Substitutions in a nanobody designed against 4a-hydroxytetrahydrobiopterin dehydratase

Target, 4a-hydroxytetrahydrobiopterin dehydratase from Burkholderiales: MNAPHTSCDQHARVPVLDITAIATHLNRVPQWKIEDERLTRSFHFSTAAEAAVFVNRVAAMAESCNHHPRVDWWKRDVTLELYTHKSNGLTVRDFEFAETCDPLSEAIA

Starting nanobody, numbered sequentially along the chain: DVQLQESGGGLVQAGGSLRLSCAASGSLSKFLLVGWWRQAPGKEREFVARILDDGSIKLADSVKGRFTISIDSAENTLALQMNRLKPEDTAVYYCFALDKNQYWGQGTQVTVSS

Modelled complex:
């Protein structure tokens, strides 16, 4: 059996998730929410330097995946918004990115 | 594709030591982050220690001064040296690596008896 080695760059074109699929995916990212049709989470860090480390690593992931969140960074707080503009909706790529951000933030905060 | 395999867990008395190892099928130097998380029964997983691609190390406050994280480049393994173990260190310990994807090992059980 060929076990699939899923990576974010292997999902270049994926379908928009319907409401039932979104609800299912949200269970895997309980700290994220849907706000204005965007998958959103805010992160708080003890220092602005830690926030900068987080933002830099998110940017590296985004470049590698060719999937870029909106990043709002102010002092010690970072808000990420995920959306798949080419599909005009939320896709599995948004949720996969969100899932990876969570352990990254835990390792920096 | 990256596969991670932990070893070195077991049963140890409080005050004892264990060394965990994580073998990777690909070079550990290519990751943005490598590290260890743990999960005790009935609790959420928690961060233990990590090394970033710039070489910087962070340990959780609960293990600082007792645990040491390192990479053995010759063996291509990530190690966690755990000293002065306490019963509250009892958990399944997971090796973790991050590039554009996240990779988790299967976990190794550490049990610290009082």
């Amino acid at each position: 059996m060929n076990a699939p080695h899923t990576s974010c760059d292997q999902h270049a074109r994926v379908p928009v998730l319907d409401i039932t699929a979104i609800a299912t995916h949200l269970n895997r990212v309980p700290q994220w929410k849907i706000e204005d049709e965007r998958l959103t989470r805010s992160f708080h860090f003890s220092t602005a330097a830690e926030a900068a480390v987080f933002v830099n690593r998110v940017a590296a992931m985004a470049e590698s995946c060719n999937h870029h969140p909106r990043v709002d960074w102010w002092k010690r707080d970072v808000t990420l918004e995920l959306y798949t503009h080419k599909s005009n909706g939320l896709t599995v790529r948004d949720f996969e990115f969100a899932e990876t951000c969570d352990p990254l933030s835990e390792a920096i905060a | 594709d990256v596969q991670l395999q932990e070893s070195g867990g077991g049963l140890v008395q409080a005050g004892g030591s264990l060394r965990l190892s994580c073998a990777a099928s690909g070079s550990l130097s290519k990751f943005l982050l490598v590290g260890w998380w743990r999960q005790a029964p009935g609790k959420e997983r928690e961060f233990v220690a990590r090394i970033l691609d710039d070489g910087s190390i962070k340990l959780a406050d609960s293990v600082k001064g007792r645990f040491t994280i390192s990479i053995d480049s010759a063996e291509n393994t990530l190690a966690l040296q755990m000293n002065r173990l306490k019963p509250e260190d009892t958990a399944v310990y997971y090796c973790f690596a991050l590039d554009k994807n996240q990779y988790w090992g299967q976990g190794t059980q550490v049990t610290v008896s009082s």

All structures and binding outcomes described here were computed rather than measured.

1. Leu52→Phe, in the binder's CDR2, was predicted to improve binding greatly over the starting design. Leucine had only grazed the target's Val53 and Arg57, whereas phenylalanine rested against both and reached Leu104 and Ile108. The larger ring probably filled out this mostly hydrophobic helical patch, outweighing the contacts that binder Leu32 and Leu33 lost with target Ala60 and Ala107. This mutant became the incumbent, the design to beat.

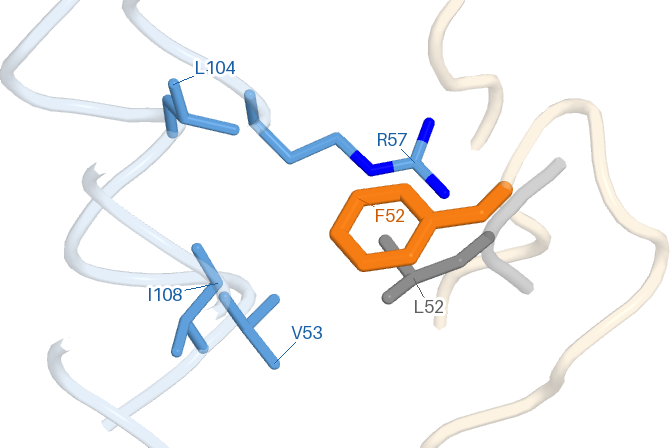
Leu52→Phe, with the old side chain in gray, the new one in orange, and target Val53, Arg57, Leu104 and Ile108 in blue. In every panel, a dashed line is a polar contact in that particular model; only those that persist from model to model count as bonds in the text.

2. Asn101→His, in CDR3, left predicted binding about the same. Asparagine had hydrogen-bonded to the backbone of Cys8 in a target loop; histidine instead bonded to and lay against neighboring Ser7, while binder Lys100 lost touch with Cys8. One polar attachment to the loop seemed to replace another, and the incumbent stayed.

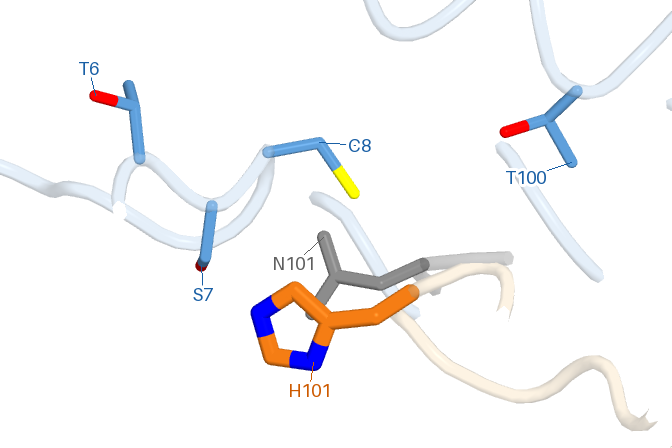
Asn101→His beside target Thr6, Ser7, Cys8 and Thr100.

3. Asp53→Ser, in CDR2, was predicted to impair binding severely. Aspartate had formed a salt bridge with target Arg57, but the neutral serine found no lasting partner, and binder Phe52 slipped off target Val53. New hydrogen bonds from binder Lys58 and Gln102 to the target backbone did not compensate, suggesting that the charge pair mattered more. Asp53 was kept.

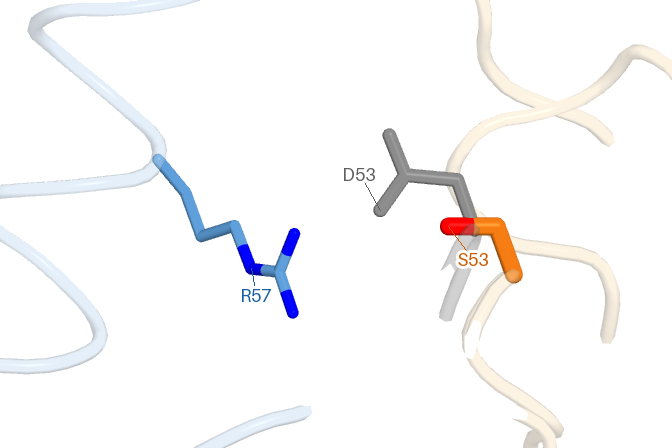
Asp53→Ser beside target Arg57.

4. With Leu98→Trp, in CDR3, the prediction was for impaired binding. Leucine had nestled against the target's Met61, Thr100 and Leu104; tryptophan kept Met61 and Thr100 but lost Leu104. Its broad, rigid ring may have fitted these helical residues less well than a compact, branched side chain. The incumbent held.

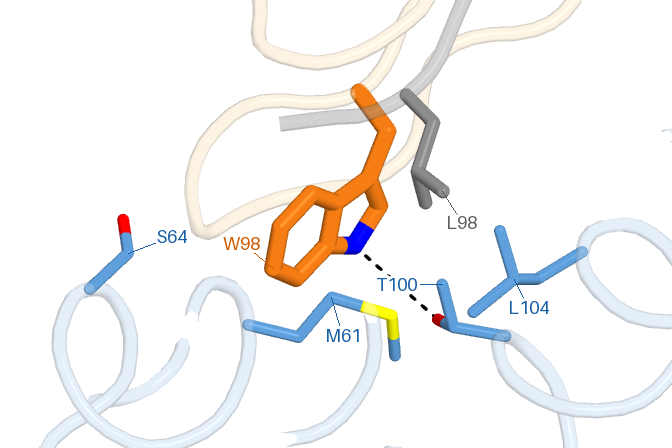
Leu98→Trp among target Met61, Ser64, Thr100 and Leu104.

5. Arg50→Asn, in CDR2, was predicted to impair binding sharply. Arginine had lain against target Ala107 and hydrogen-bonded to its backbone, near the end of a helix, where exposed carbonyls can accept such bonds. The mutant yielded no reliable binding arrangement, so its contacts could not be read. Losing that attachment was a plausible cause, and Arg50 remained.

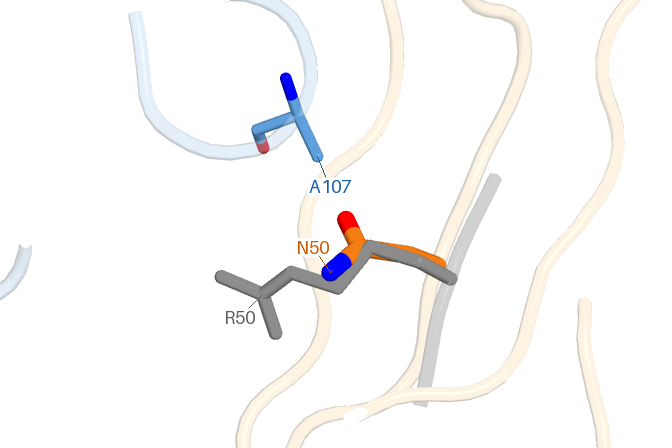
Arg50→Asn beside target Ala107.

6. Leu33→Ile, in CDR1, impaired predicted binding. Leucine had only brushed target Leu104 and Ala107. Isoleucine made firmer contact with Leu104, but binder Phe52 lost its own hold on that residue. The binder's Lys58, Trp104 and Gln106 also gained contacts, so the result was not simply explained, though disturbing Phe52 may have been costly. The substitution was dropped.

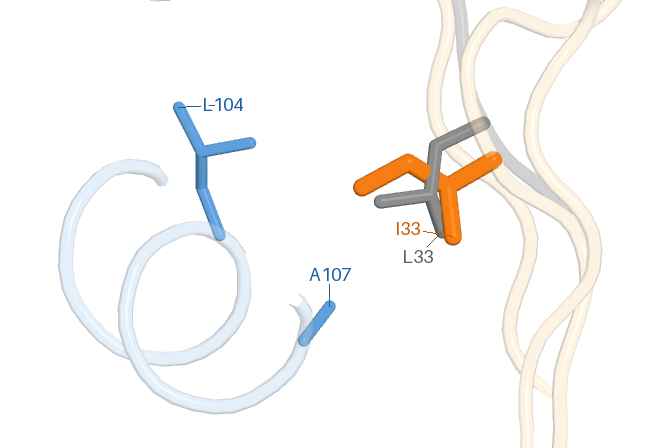
Leu33→Ile beside target Leu104 and Ala107.

7. For Arg50→Met, the model predicted a severe impairment of binding. No dependable complex emerged. Methionine offers a long, flexible chain but cannot donate a side-chain hydrogen bond, as arginine had to the backbone of target Ala107. Nonpolar contact alone was apparently insufficient, and the incumbent stood.

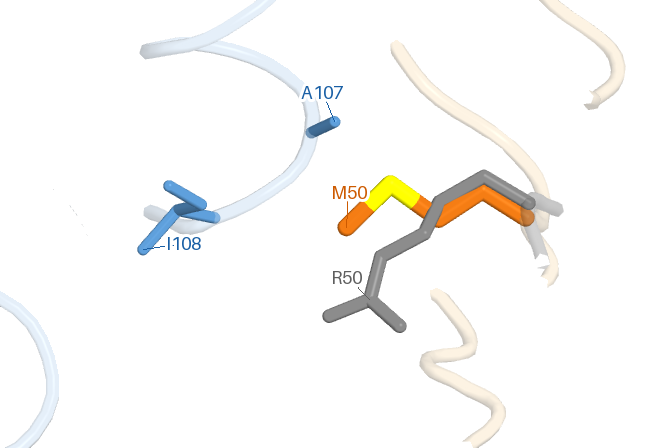
Arg50→Met beside target Ala107 and Ile108.

8. Leu32→Phe, in CDR1, made little difference to predicted binding. Leucine had skimmed target Arg57 and Met61, while phenylalanine settled against Ala60. Elsewhere, binder Lys100 lost contact with target Cys8. The gain and loss may have offset each other, and Leu32 was retained.

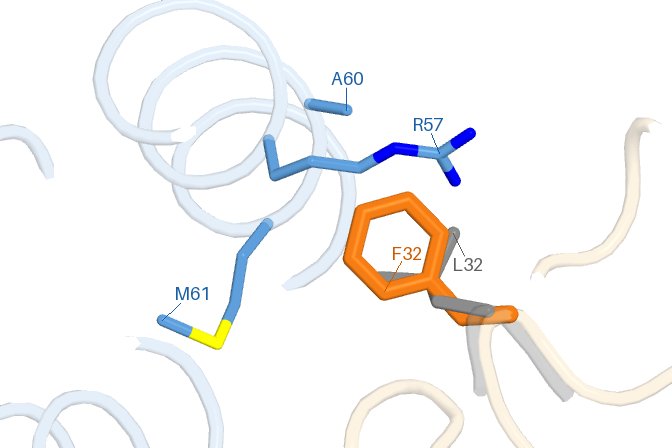
Leu32→Phe near target Arg57, Ala60 and Met61.

9. Lys100→Gly, in CDR3, was predicted to improve binding. Lysine had touched target Cys8, Asp9 and Ser64 and formed a salt bridge with Asp9; glycine made only glancing contacts. Its neighbors gained, however: the backbone of binder Asp99 hydrogen-bonded to target Ser64, Asn101 settled against target Cys8, and Leu32 regained target Ala60. Removing the long side chain probably let the loop seat more closely, a benefit worth more than the salt bridge. This mutant, carrying Phe52 and Gly100, became the incumbent.

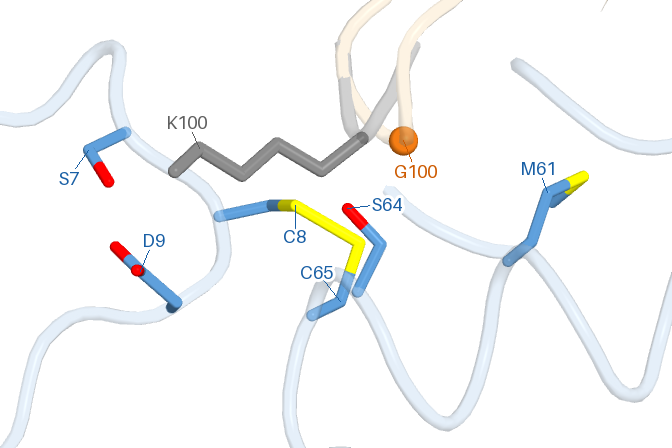
Lys100→Gly among target Ser7, Cys8, Asp9, Met61, Ser64 and Cys65.

10. Gly100→Arg was predicted to impair binding. Where glycine had hardly met the target, arginine restored the salt bridge with Asp9 and hydrogen-bonded to the backbone of Ser64. Yet binder Asp99 lost its bond to Ser64, and Leu32 and Leu98 came away from target Ala60 and Met61, respectively. Like lysine, arginine seemed to make its own contacts at its neighbors' expense. Gly100 stayed.

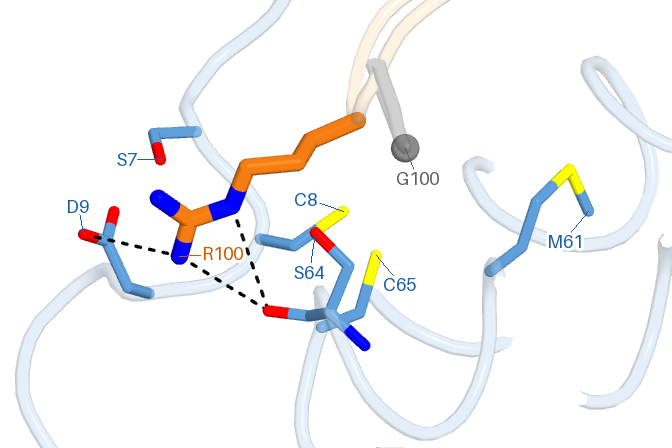
Gly100→Arg among target Ser7, Cys8, Asp9, Met61, Ser64 and Cys65.

11. Predicted binding was heavily impaired by Leu98→Tyr. Tyrosine touched target Met61 and Thr100, just as leucine did in the incumbent, but the damage appeared elsewhere. Binder Leu32 lost target Met61, Phe52 lost Val53, and Asp54 lost its salt bridge with Arg57. Together with the tryptophan result, this suggested that an aromatic ring fitted poorly here, in this case unsettling the other CDRs. Leu98 was kept.

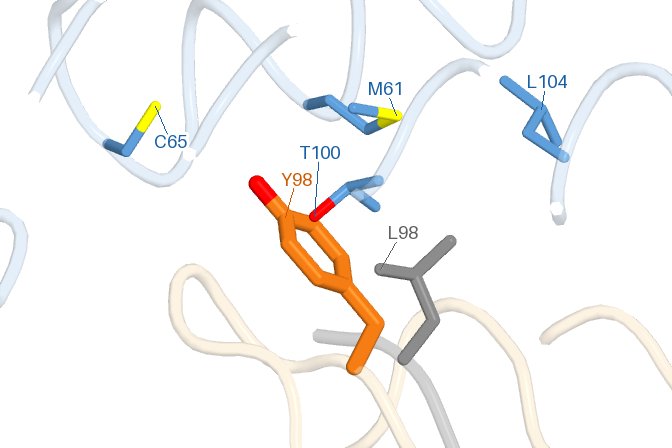
Leu98→Tyr among target Met61, Cys65, Thr100 and Leu104.

12. Arg50→Ser was predicted to impair binding. Serine scarcely reached target Ala107, and arginine's hydrogen bond to that backbone was gone. Binder Phe52 shifted from target Val53 and Leu104 toward Ala107, while Lys58 traded its contact with target Ile108 for a backbone bond to Ala109, and Leu98 regained target Leu104. Arginine may therefore also have helped position its neighbors. The incumbent was unchanged.

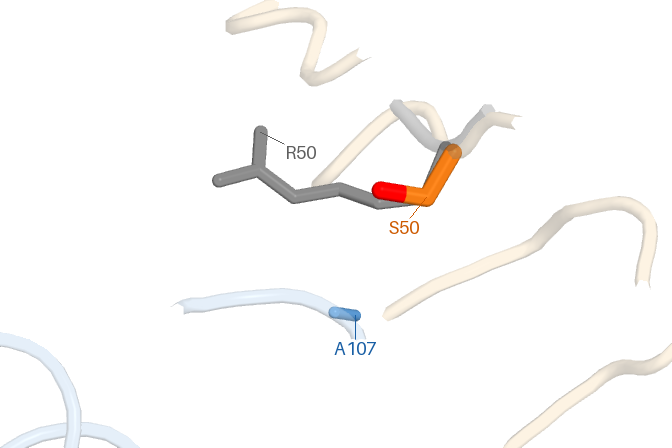
Arg50→Ser beside target Ala107.

13. Arg50→Tyr brought a large predicted impairment of binding. The mutant could not be placed on the target with any certainty. Tyrosine can donate a hydrogen bond, but its rigid ring presumably could not reproduce arginine's approach to target Ala107. It was not carried forward.

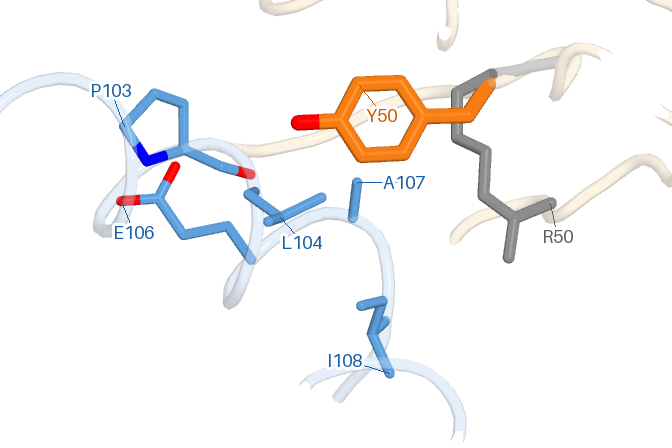
Arg50→Tyr, with the mutant laid onto the incumbent's pose, near target Pro103, Leu104, Glu106, Ala107 and Ile108.

14. Asp54→Glu, in CDR2, had essentially no predicted effect on binding. Both side chains formed a salt bridge with target Arg57. The flexible arginine could probably accommodate the extra methylene while the negative charge was preserved. With nothing gained, the incumbent kept Asp54.

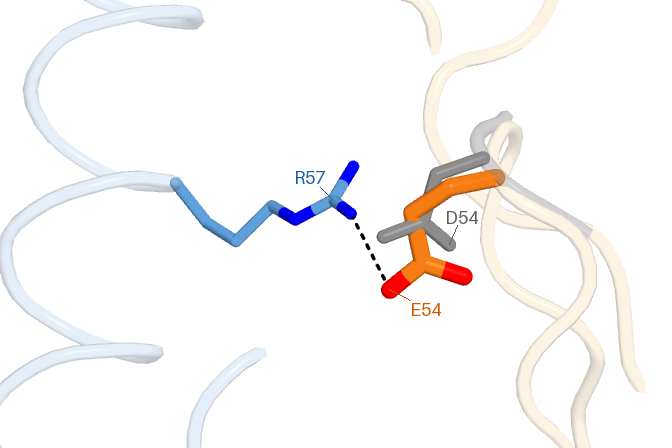
Asp54→Glu beside target Arg57.

15. Phe52→Gln was predicted to impair binding greatly. The nanobody adopted a different pose, in which glutamine touched target Ile19 instead of the Val53, Arg57, Leu104 and Ile108 patch covered by phenylalanine. A polar amide was probably a poor match for that largely nonpolar surface. With leucine also inferior, a large hydrophobic ring appeared to suit it best, and Phe52 was retained.

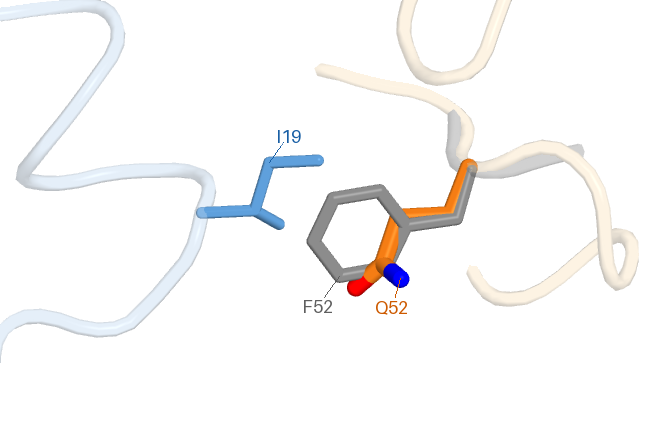
Phe52→Gln beside target Ile19, with the old binder laid onto the new pose.

16. Arg50→Lys was predicted to impair binding severely. Although lysine preserved the positive charge, no trustworthy complex was obtained. The failure of every replacement suggested that the attachment to target Ala107 depended on arginine's reach and flat, hydrogen-bonding guanidinium group together. The contacts did not explain why serine did less harm than the others. The incumbent remained.

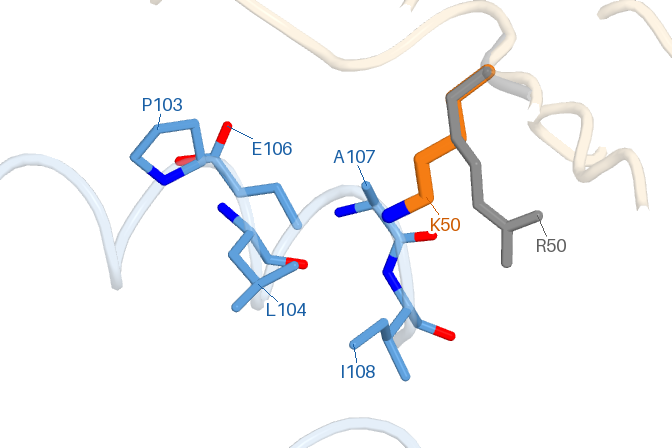
Arg50→Lys, with the mutant laid onto the incumbent's pose, near target Pro103, Leu104, Glu106, Ala107 and Ile108.

The best design overall carried Leu52→Phe and Lys100→Gly. Its interface was modelled with confidence, and it was predicted to bind far better than the starting nanobody.

Final sequence: DVQLQESGGGLVQAGGSLRLSCAASGSLSKFLLVGWWRQAPGKEREFVARIFDDGSIKLADSVKGRFTISIDSAENTLALQMNRLKPEDTAVYYCFALDGNQYWGQGTQVTVSS

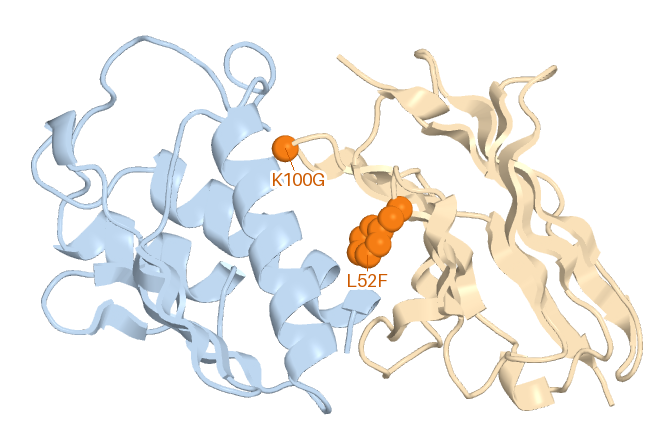
The final complex, with the target in pale blue, the binder in pale orange, and the substituted positions 52 and 100 as orange spheres.

For this target, the predictions favored a binder anchored through CDR2: phenylalanine at 52 over the target's Val53, Arg57, Leu104 and Ile108, arginine at 50 against the backbone of target Ala107, and acidic side chains facing target Arg57, with aspartate at 53 and either aspartate or glutamate at 54. In CDR3 they favored leucine at 98 against target Met61 and Thr100, and glycine at 100, which seemed to leave room for its neighbors to meet target Ser64 and Cys8. Position 101 tolerated asparagine or histidine, and position 32 leucine or phenylalanine. The binder's Trp37, Arg45, Phe47 and Phe96 covered the target's Pro103, Glu106 and Ala107, but were never varied.

The predictions argued against replacing Arg50, removing the charge at 53, or placing a polar residue at 52, an aromatic ring at 98, a long basic side chain at 100 or isoleucine at 33. A new contact tended to help only if the surrounding interface lost little in exchange.